Swaps in an antibody Fv against ribosomal protein uL29

The target is large ribosomal subunit protein uL29 from the Microgenomates group: MKKKDLTSLTSKSPAELAALRQDLTGQITRARMEIAMHKAKNTNIAKNLKKTLAQLLTIKREKELFEREKGEGRREK

The starting Fv, numbered sequentially along each chain: VH: EVQLLESGGGLVQPGGSLRLSCAASGFSLRFYSMGWVRQAPGKGLEWVSSIWRLTGNTYYADSVKGRFTISRDNSKNTLYLQMNSLRAEDTAVYYCAKYSFSGPTPSIAYWGQGTLVTVSS VL: DIQMTQSPSSLSASVGDRVTITCRASQYIRSFLNWYQQKPGKAPKLLIYSASRLQSGVPSRFSGSGSGTDFTLTISSLQPEDFATYYCQQDFSSPWTFGQGTKVEIK

The two are predicted to dock like this:
């Protein structure tokens, strides 16, 4: 995935990221099935999808940590 | 809210060309698989073409291979269907389709309202 | 190519009836079958995916069953808003073919 596509993900809501994660997981499962059935010529499809999923999960984790630190700073009341 | 708005349909002579557009909102089209399904007047649904998201793998029905090209412009969040060498049997309402993968199963969870293409002398 | 044959092509039924529509694939497709509903002048709407899984927002009177080559859509108690044309579609192998449709009409 190109860097500008990754940057666009950082602006997405947690709900949008969760929906995309679910869709990517399904796409990976589908790609594996098509490769096993000799229907896909490019076997890198599954690898590229897994890389995209890993990048998405990293972005989700970083956003969760940022919001947690922000929320902790607000609890001093 | 996911919304799909087709445009570009109309009346065209046999052998002519049209480009259909599908403006997407409520999601970033670049991350999802998309497609086109058509329906001739009074007839059933016919799958036309699909594009798998980020890899750009494209698929076409045999009836349109070599004449139709599916593409996307991610900066405009828009899907296209370029239709060349049009024939009378291409007359149909063309629906834009957004796929959802639940496990390995792609299903068309969202449809546009369609745009009519009429190929007639 | 996998051909999808629906039965019946049309049927008439009354509100409250149990309605059964069948879809047969010409080849084994595991459970890679979707069902769509289409009302006149409207875009299709996804009802069932993976043969038996209900799409979000679809009433529970709709159910799907089957695997392999023989599939069934059932409406347990037909409602006025269910009069429509129903299509099956296989997503096992390209081209992702639709059945010819089943029209459900008011008796």
């Amino acid at each position: 995935m190109k860097k500008k596509d990754l940057t666009s993900l950082t602006s997405k809501s947690p709900a949008e990221l969760a929906a995309l994660r679910q869709d990517l997981t399904g796409q990976i499962t589908r790609a594996r099935m098509e490769i096993a059935m000799h229907k896909a010529k490019n076997t890198n499809i599954a690898k590229n999808l897994k890389k995209t999923l890993a990048q998405l999960l990293t972005i989700k984790r970083e956003k969760e940590l940022f919001e947690r630190e922000k929320g902790e700073g607000r609890r001093e009341k | 809210e996911v919304q799909l708005l087709e445009s570009g349909g109309g009346l065209v002579q046999p052998g002519g060309s049209l480009r259909l557009s599908c403006a997407a909102s409520g999601f970033s089209l670049r991350f999802y698989s998309m497609g086109w399904v058509r329906q001739a007047p009074g007839k059933g649904l016919e799958w036309v073409s699909s594009i798998w998201r980020l890899t750009g793998n494209t698929y076409y029905a045999d009836s349109v291979k070599g004449r139709f090209t599916i593409s996307r412009d991610n900066s405009k969040n828009t899907l296209y269907l370029q239709m060349n060498s049009l024939r009378a049997e291409d007359t149909a309402v063309y629906y834009c389709a957004k796929y959802s993968f639940s496990g390995p199963t792609p299903s068309i969870a969202y449809w546009g309202q369609g745009t009519l293409v009429t190929v007639s002398s | 190519d996998i051909q999808m044959t629906q039965s019946p092509s049309s049927l008439s039924a009354s509100v409250g009836d149990r309605v059964t529509i069948t879809c047969r694939a010409s080849q084994y497709i595991r459970s890679f079958l979707n069902w769509y509903q289409q009302k006149p002048g409207k875009a299709p709407k996804l009802l069932i995916y993976s043969a038996s899984r209900l799409q979000s927002g679809v009433p529970s009177r709709f159910s799907g069953s089957g695997s392999g080559t023989d599939f069934t859509l059932t409406i347990s108690s037909l409602q006025p808003e269910d009069f429509a044309t129903y299509y099956c579609q296989q997503d096992f192998s390209s081209p992702w073919t639709f059945g010819q449709g089943t029209k459900v009409e008011i008796k």

All structures and effects described here are computed predictions, and none has been checked by experiment.

Trial 1. VH Y32->L/F101->I replaces two aromatics in the starting design, the first incumbent. VH Y32 packs against target L20 and D23, while VH F101 lies against target D23, G26, Q27 and R30 and hydrogen-bonds to D23 through backbone. Predicted affinity is much lower, and the incumbent stays. No reliable pose emerges. Branched aliphatic side chains may cover this helical surface less well than flat rings, though either swap could be responsible.

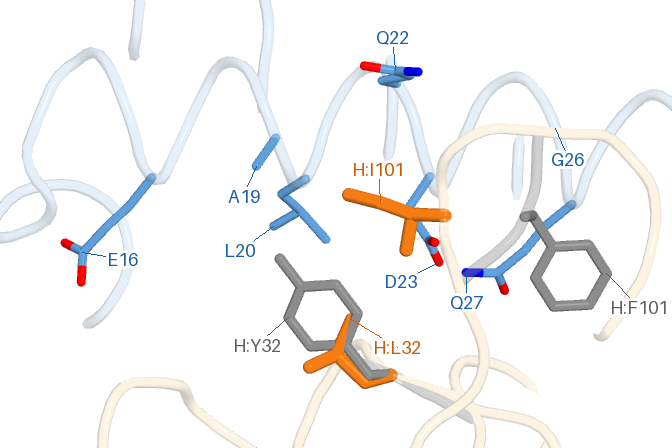
VH Y32->L/F101->I near target L20, D23, G26 and Q27, with old side chains gray, new ones orange and target residues blue. Dashes in these pictures mark polar contacts in a single prediction; the text follows the consensus of the predictions, so the two can differ.

Trial 2. VH S28->Y/F101->D changes a CDR-H1 serine that hydrogen-bonds to target K12, along with the CDR-H3 ring beside target D23. The variant is expected to be a much weaker binder and is dropped. Its placement on the target is uncertain. Aspartate would remove the ring's packing and bring a negative charge near target D23, but the bulky tyrosine may also contribute.

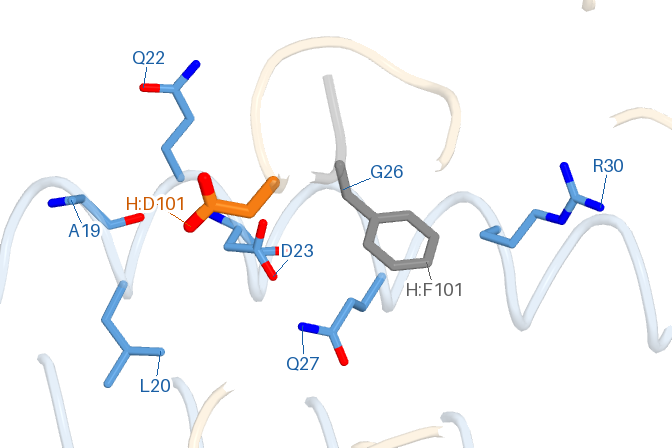
VH F101->D near target D23, G26, Q27 and R30.

Trial 3. VH R30->S/P104->A alters an arginine salt-bridged to target D5 and a proline that packs on target T29 and R30, with a backbone hydrogen bond to the latter. Predicted affinity is about the same, so the incumbent holds. VH S30 hydrogen-bonds to target D5, VH A104 keeps the proline's contacts, and VH W52 and Y59 gain hydrogen bonds to target E34. Neither the salt bridge nor the proline ring appears essential.

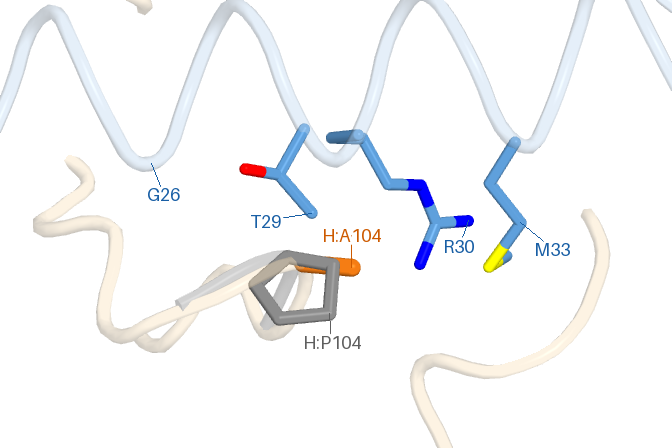
VH P104->A beside target T29, R30 and M33.

Trial 4. The swaps are VH F31->L and VL F32->H. VH F31 rests on target M1, D5, L9 and L20, and VL F32 on target M33. With little change in predicted affinity, neither is kept. VH L31 reaches only target M1 and L20, VL H32 still meets target M33, and VH P104 now packs there too. Leucine remains hydrophobic and histidine remains a flat ring, which may explain the tolerance.

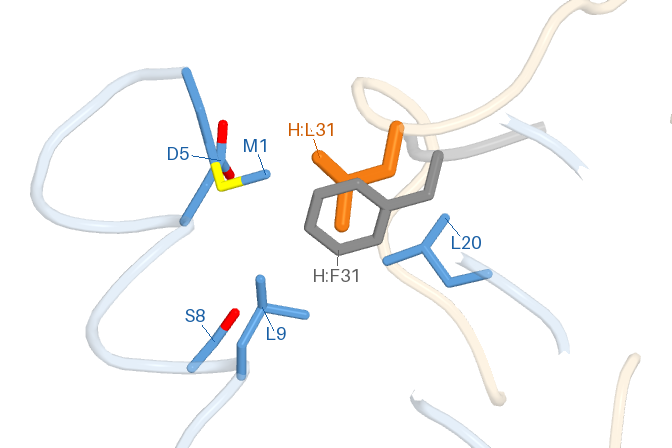
VH F31->L among target M1, D5, L9 and L20.

Trial 5. VH R53->L accompanies VL W96->F. The CDR-H2 arginine packs against target Q27, and the CDR-L3 tryptophan only grazes target R30. The variant is expected to bind about as well as the incumbent, which remains. Both new residues repeat the old contacts, suggesting that this pose depends on neither the arginine's charge nor the larger ring.

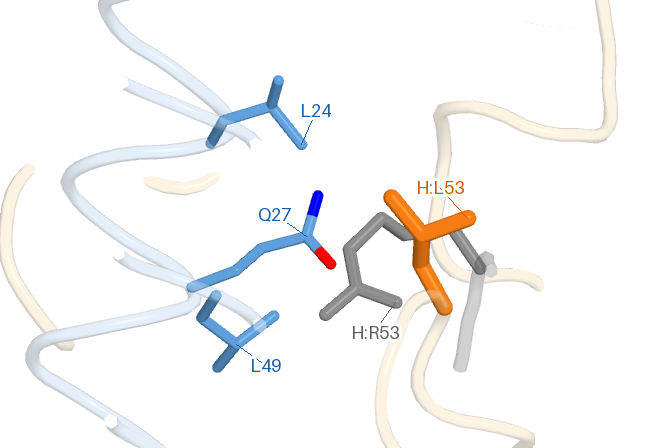
VH R53->L near target L24, Q27 and L49.

Trial 6. VH R30->S/L54->I/N57->E is combined with VL W96->F. VH R30 pairs with target D5, VH L54 brushes target T52, VH N57 has no stable partner, and VL W96 lightly touches target R30. Predicted affinity is higher, and all four swaps enter the new incumbent. VH I54 packs on target Q27 and A31, VH E57 lies against target K41, and VH W52 gains a hydrogen bond to target E34. VH S30 hydrogen-bonds to target D5, while VL F96 remains marginal. Since those two appeared in neutral trials, the CDR-H2 pair is the likelier source of the gain, through closer packing and an acid beside a lysine.

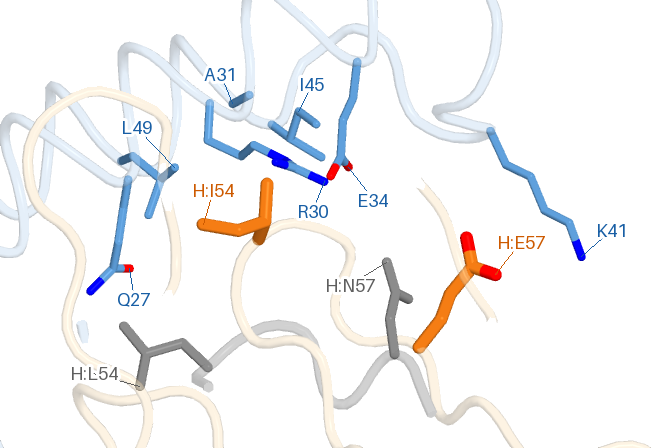
VH L54->I/N57->E with target Q27, A31, E34 and K41.

Trial 7. VH I54->L/E57->N/S107->A comes with VL F96->L. VH I54 contacts target Q27 and A31, VH E57 contacts target K41, VH S107 has no lasting contact, and VL F96 skims target R30. A much weaker binder is predicted, and the incumbent stands. The pose moves: VH L54 sits on target L49, and the other three new residues find no steady partner. Hydrogen bonds from VH F31 to target Q27 and VH W52 to target E34 disappear. This fits a useful role for the CDR-H2 pair, although the other swaps could also disturb the loops.

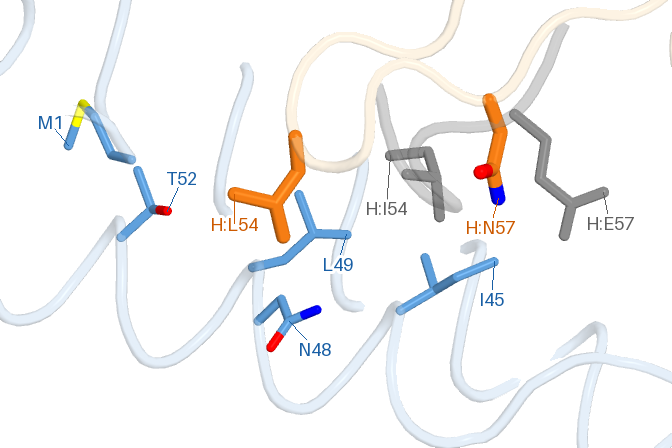
VH I54->L/E57->N near target I45, L49 and T52.

Trial 8. VH S28->R/I54->F/Y99->L/P104->S spans all three VH CDRs. VH S28 lightly touches target S8 and K12, and VH Y99 grazes target D23. VH I54 packs on target Q27 and A31, and VH P104 on target T29 and R30. Predicted affinity is lower, so the swaps are discarded. VH R28 forms a salt bridge with target D5, VH F54 lies on target L49 and T52, and VH L99 stays peripheral. VH S104 keeps target T29 but loses both packing and the backbone bond to target R30, and VH W52 lets go of target E34. These losses may outweigh the new salt bridge.

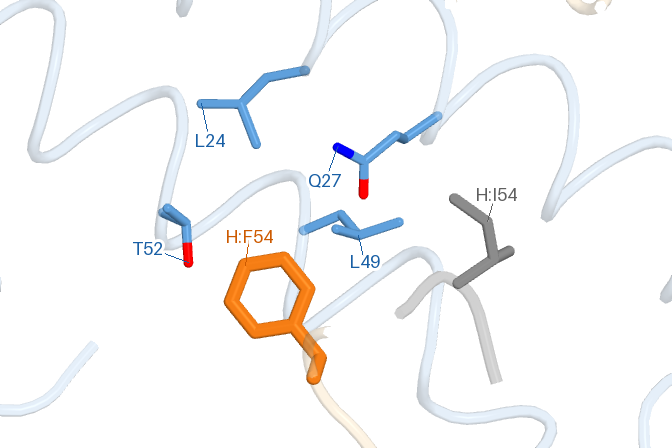
VH I54->F near target L24, Q27, L49 and T52.

Trial 9. VH W52->L/A109->D changes the tryptophan hydrogen-bonded to target E34 and a CDR-H3 alanine with no steady target contact. The result is expected to be a much weaker binder and is set aside. No trustworthy complex is modelled. Leucine cannot donate the indole's hydrogen bond and fills less space, but this pair does not separate that loss from the added charge.

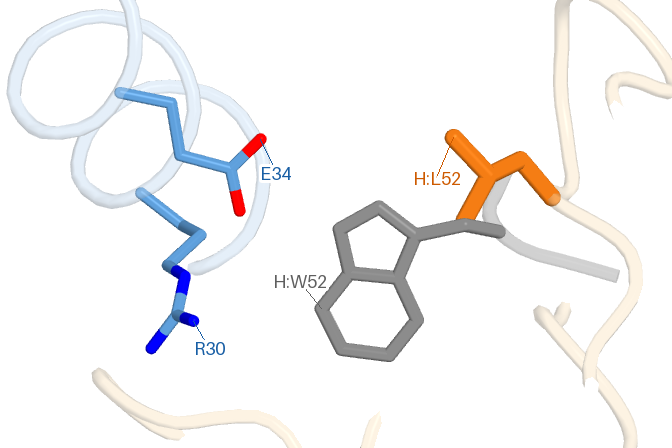
VH W52->L beside target R30 and E34.

Trial 10. VH S30->R/F101->N replaces the serine bonded to target D5 and the ring lying across target D23, G26, Q27 and R30. Predicted affinity falls far below that of the incumbent, which is retained. The pose is unresolved. Arginine at VH 30 worked in the starting design, so suspicion falls on asparagine. Even an uncharged polar group seems a poor substitute for the broad nonpolar face of VH F101.

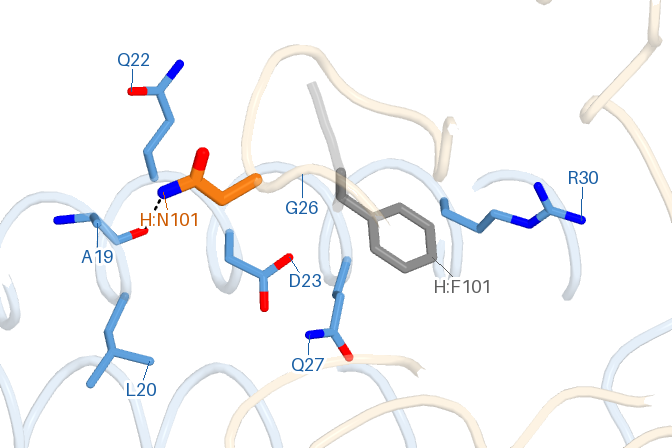
VH F101->N near target D23, G26, Q27 and R30.

Trial 11. VH W52->L is paired with VL R30->S. The tryptophan bonds to target E34, and the CDR-L1 arginine just reaches target M33. Predicted affinity is much lower, leaving the incumbent in place. Again there is no dependable pose. The arginine makes so little contact that losing the tryptophan in these surroundings is the more plausible cause.

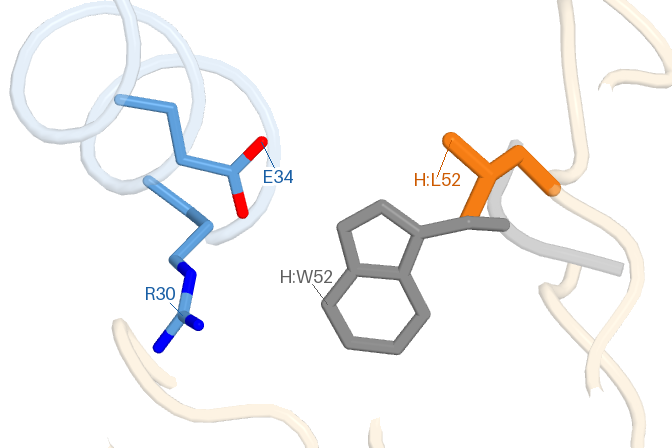
VH W52->L with target R30 and E34.

Trial 12. VH W52->L joins VL S31->N, changing the partner of target E34 and a CDR-L1 serine without a stable target contact. This variant is expected to be a much weaker binder and is not kept. It has no well-defined position on the target. Three different companion swaps now give the same result, suggesting that VH L52 fits poorly in the incumbent's CDR-H2.

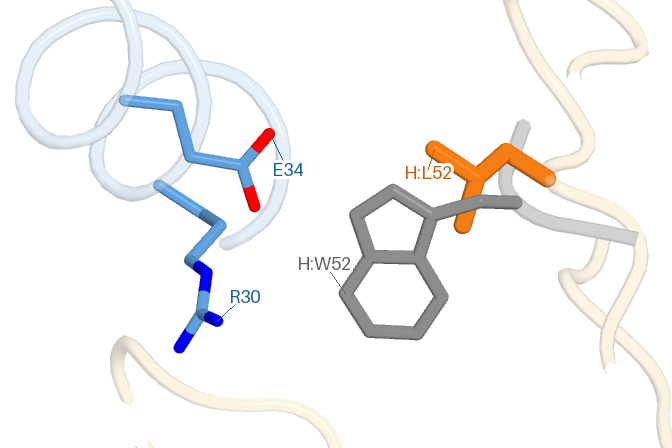
VH W52->L next to target R30 and E34.

Trial 13. VH W52->L/R53->L alters adjacent CDR-H2 residues. VH W52 hydrogen-bonds to target E34, while VH R53 makes only glancing contact with target Q27, L49 and T52. Predicted affinity is higher, and the variant becomes the incumbent. VH L52 hardly touches target R30 and E34, but VH L53 packs against target Q27, R30, A31 and L49. VH T55 gains packing on target L49, and VH S28 a hydrogen bond to target K12. A backbone bond to target Q27 forms at VH I54 as the one at VH F31 is lost. The leucines probably work together, letting the loop settle onto nonpolar surface: VH L53 brought no gain in trial 5, and VH L52 fared badly whenever arginine followed it.

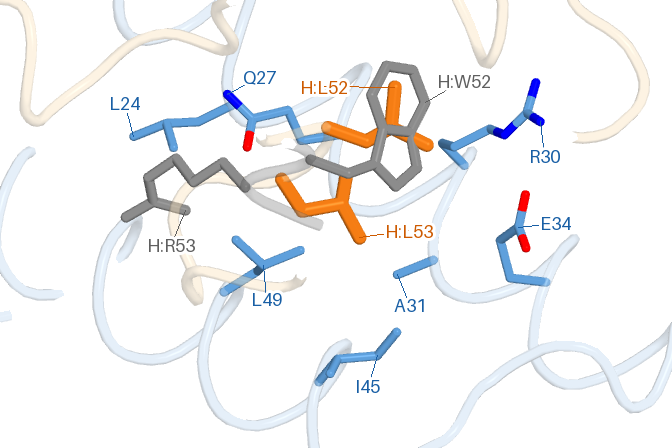
VH W52->L/R53->L among target Q27, R30, A31, E34 and L49.

Trial 14. VH S33->L/A109->D changes a CDR-H1 serine that brushes target Q27 and an alanine with no lasting target contact. The variant is expected to be a stronger binder, and both swaps carry forward. Neither new side chain steadily touches the target. VH L52 now packs on target Q27 and L49, and VH F31 regains its backbone bond to target Q27 while leaving target D5. VH L53 loses its packing on target Q27 and R30. The effect may be an indirect reshaping of the loops, and the contacts do not show which swap matters. VH D109 is evidently tolerated here, despite trial 9.

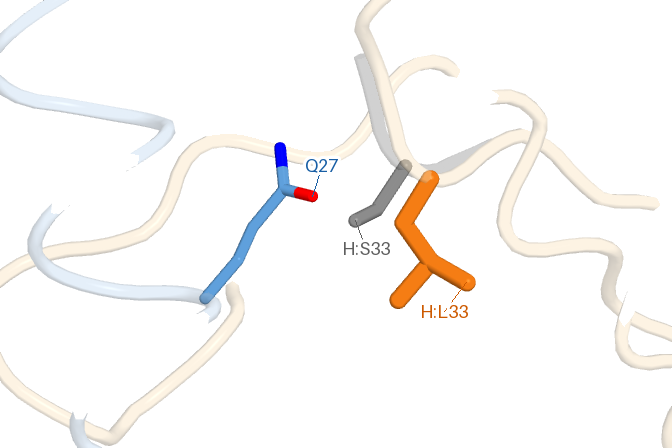
VH S33->L near target Q27.

Trial 15. VH F31->Y/I54->H/G103->L/P106->W changes four positions. VH F31 packs on target M1, L9 and L20, and VH I54 on target M1, L24, L49 and T52. VH G103 and P106 lightly touch target G26 and R30, respectively. Predicted affinity is much lower, and the incumbent stays. The complex cannot be placed reliably. Polar groups may be unwelcome on the hydrophobic patch, or the added bulk may distort CDR-H3, but no single swap can be blamed.

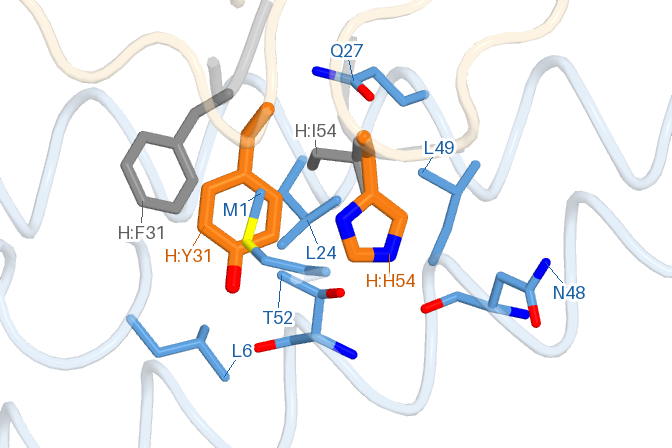
VH F31->Y/I54->H near target M1, L24, Q27, L49 and T52.

The best design is the incumbent from trial 14, carrying VH R30->S/S33->L/W52->L/R53->L/L54->I/N57->E/A109->D and VL W96->F. Its predicted affinity is much higher than that of the starting design, and its interface is modelled with confidence.

Its sequence is: VH: EVQLLESGGGLVQPGGSLRLSCAASGFSLSFYLMGWVRQAPGKGLEWVSSILLITGETYYADSVKGRFTISRDNSKNTLYLQMNSLRAEDTAVYYCAKYSFSGPTPSIDYWGQGTLVTVSS VL: DIQMTQSPSSLSASVGDRVTITCRASQYIRSFLNWYQQKPGKAPKLLIYSASRLQSGVPSRFSGSGSGTDFTLTISSLQPEDFATYYCQQDFSSPFTFGQGTKVEIK

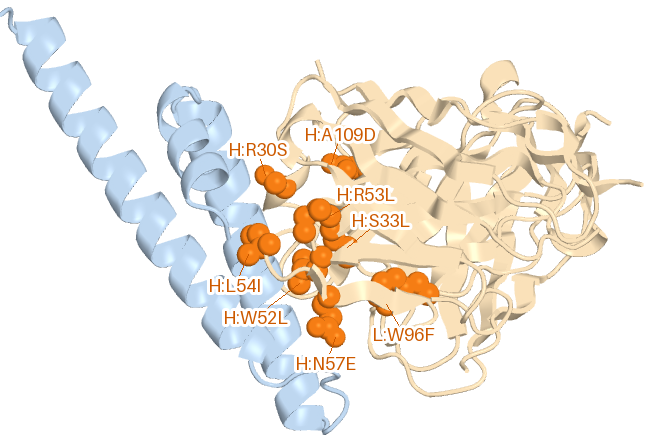
The whole final complex, with the target pale blue, the binder pale orange and side chains that differ from the start as orange spheres.

Against this target, the predictions favor aromatic rings along the helix running from target L20 to M37. VH F101 covers target D23, G26, Q27 and R30, with VH Y32 on target L20 and D23, VL F32 on target M33, and VL F92 on target M37. Target R30 is held by backbone hydrogen bonds involving VH P104, VL D91 and VL F92. Proline or alanine preserves that bond at VH 104.

The patch formed by target M1, L9, L20, L24 and L49 favors nonpolar side chains, supplied by VH F31, L52 and I54, with VH T55 against target I45 and L49. Polar partners suit the edges: VH E57 forms a salt bridge with target K41, helped by VH T58 and Y59, while VH S28 bonds to target K12 and framework VH N74 to target D5.

The predictions argue against replacing VH F101 with isoleucine or a small polar residue, and against leucine at VH 52 while arginine remains at VH 53. Variants that change VH I54 also fare worse, as does one adding bulk to CDR-H3. All of these swaps came with others, so they are best read as warnings about combinations.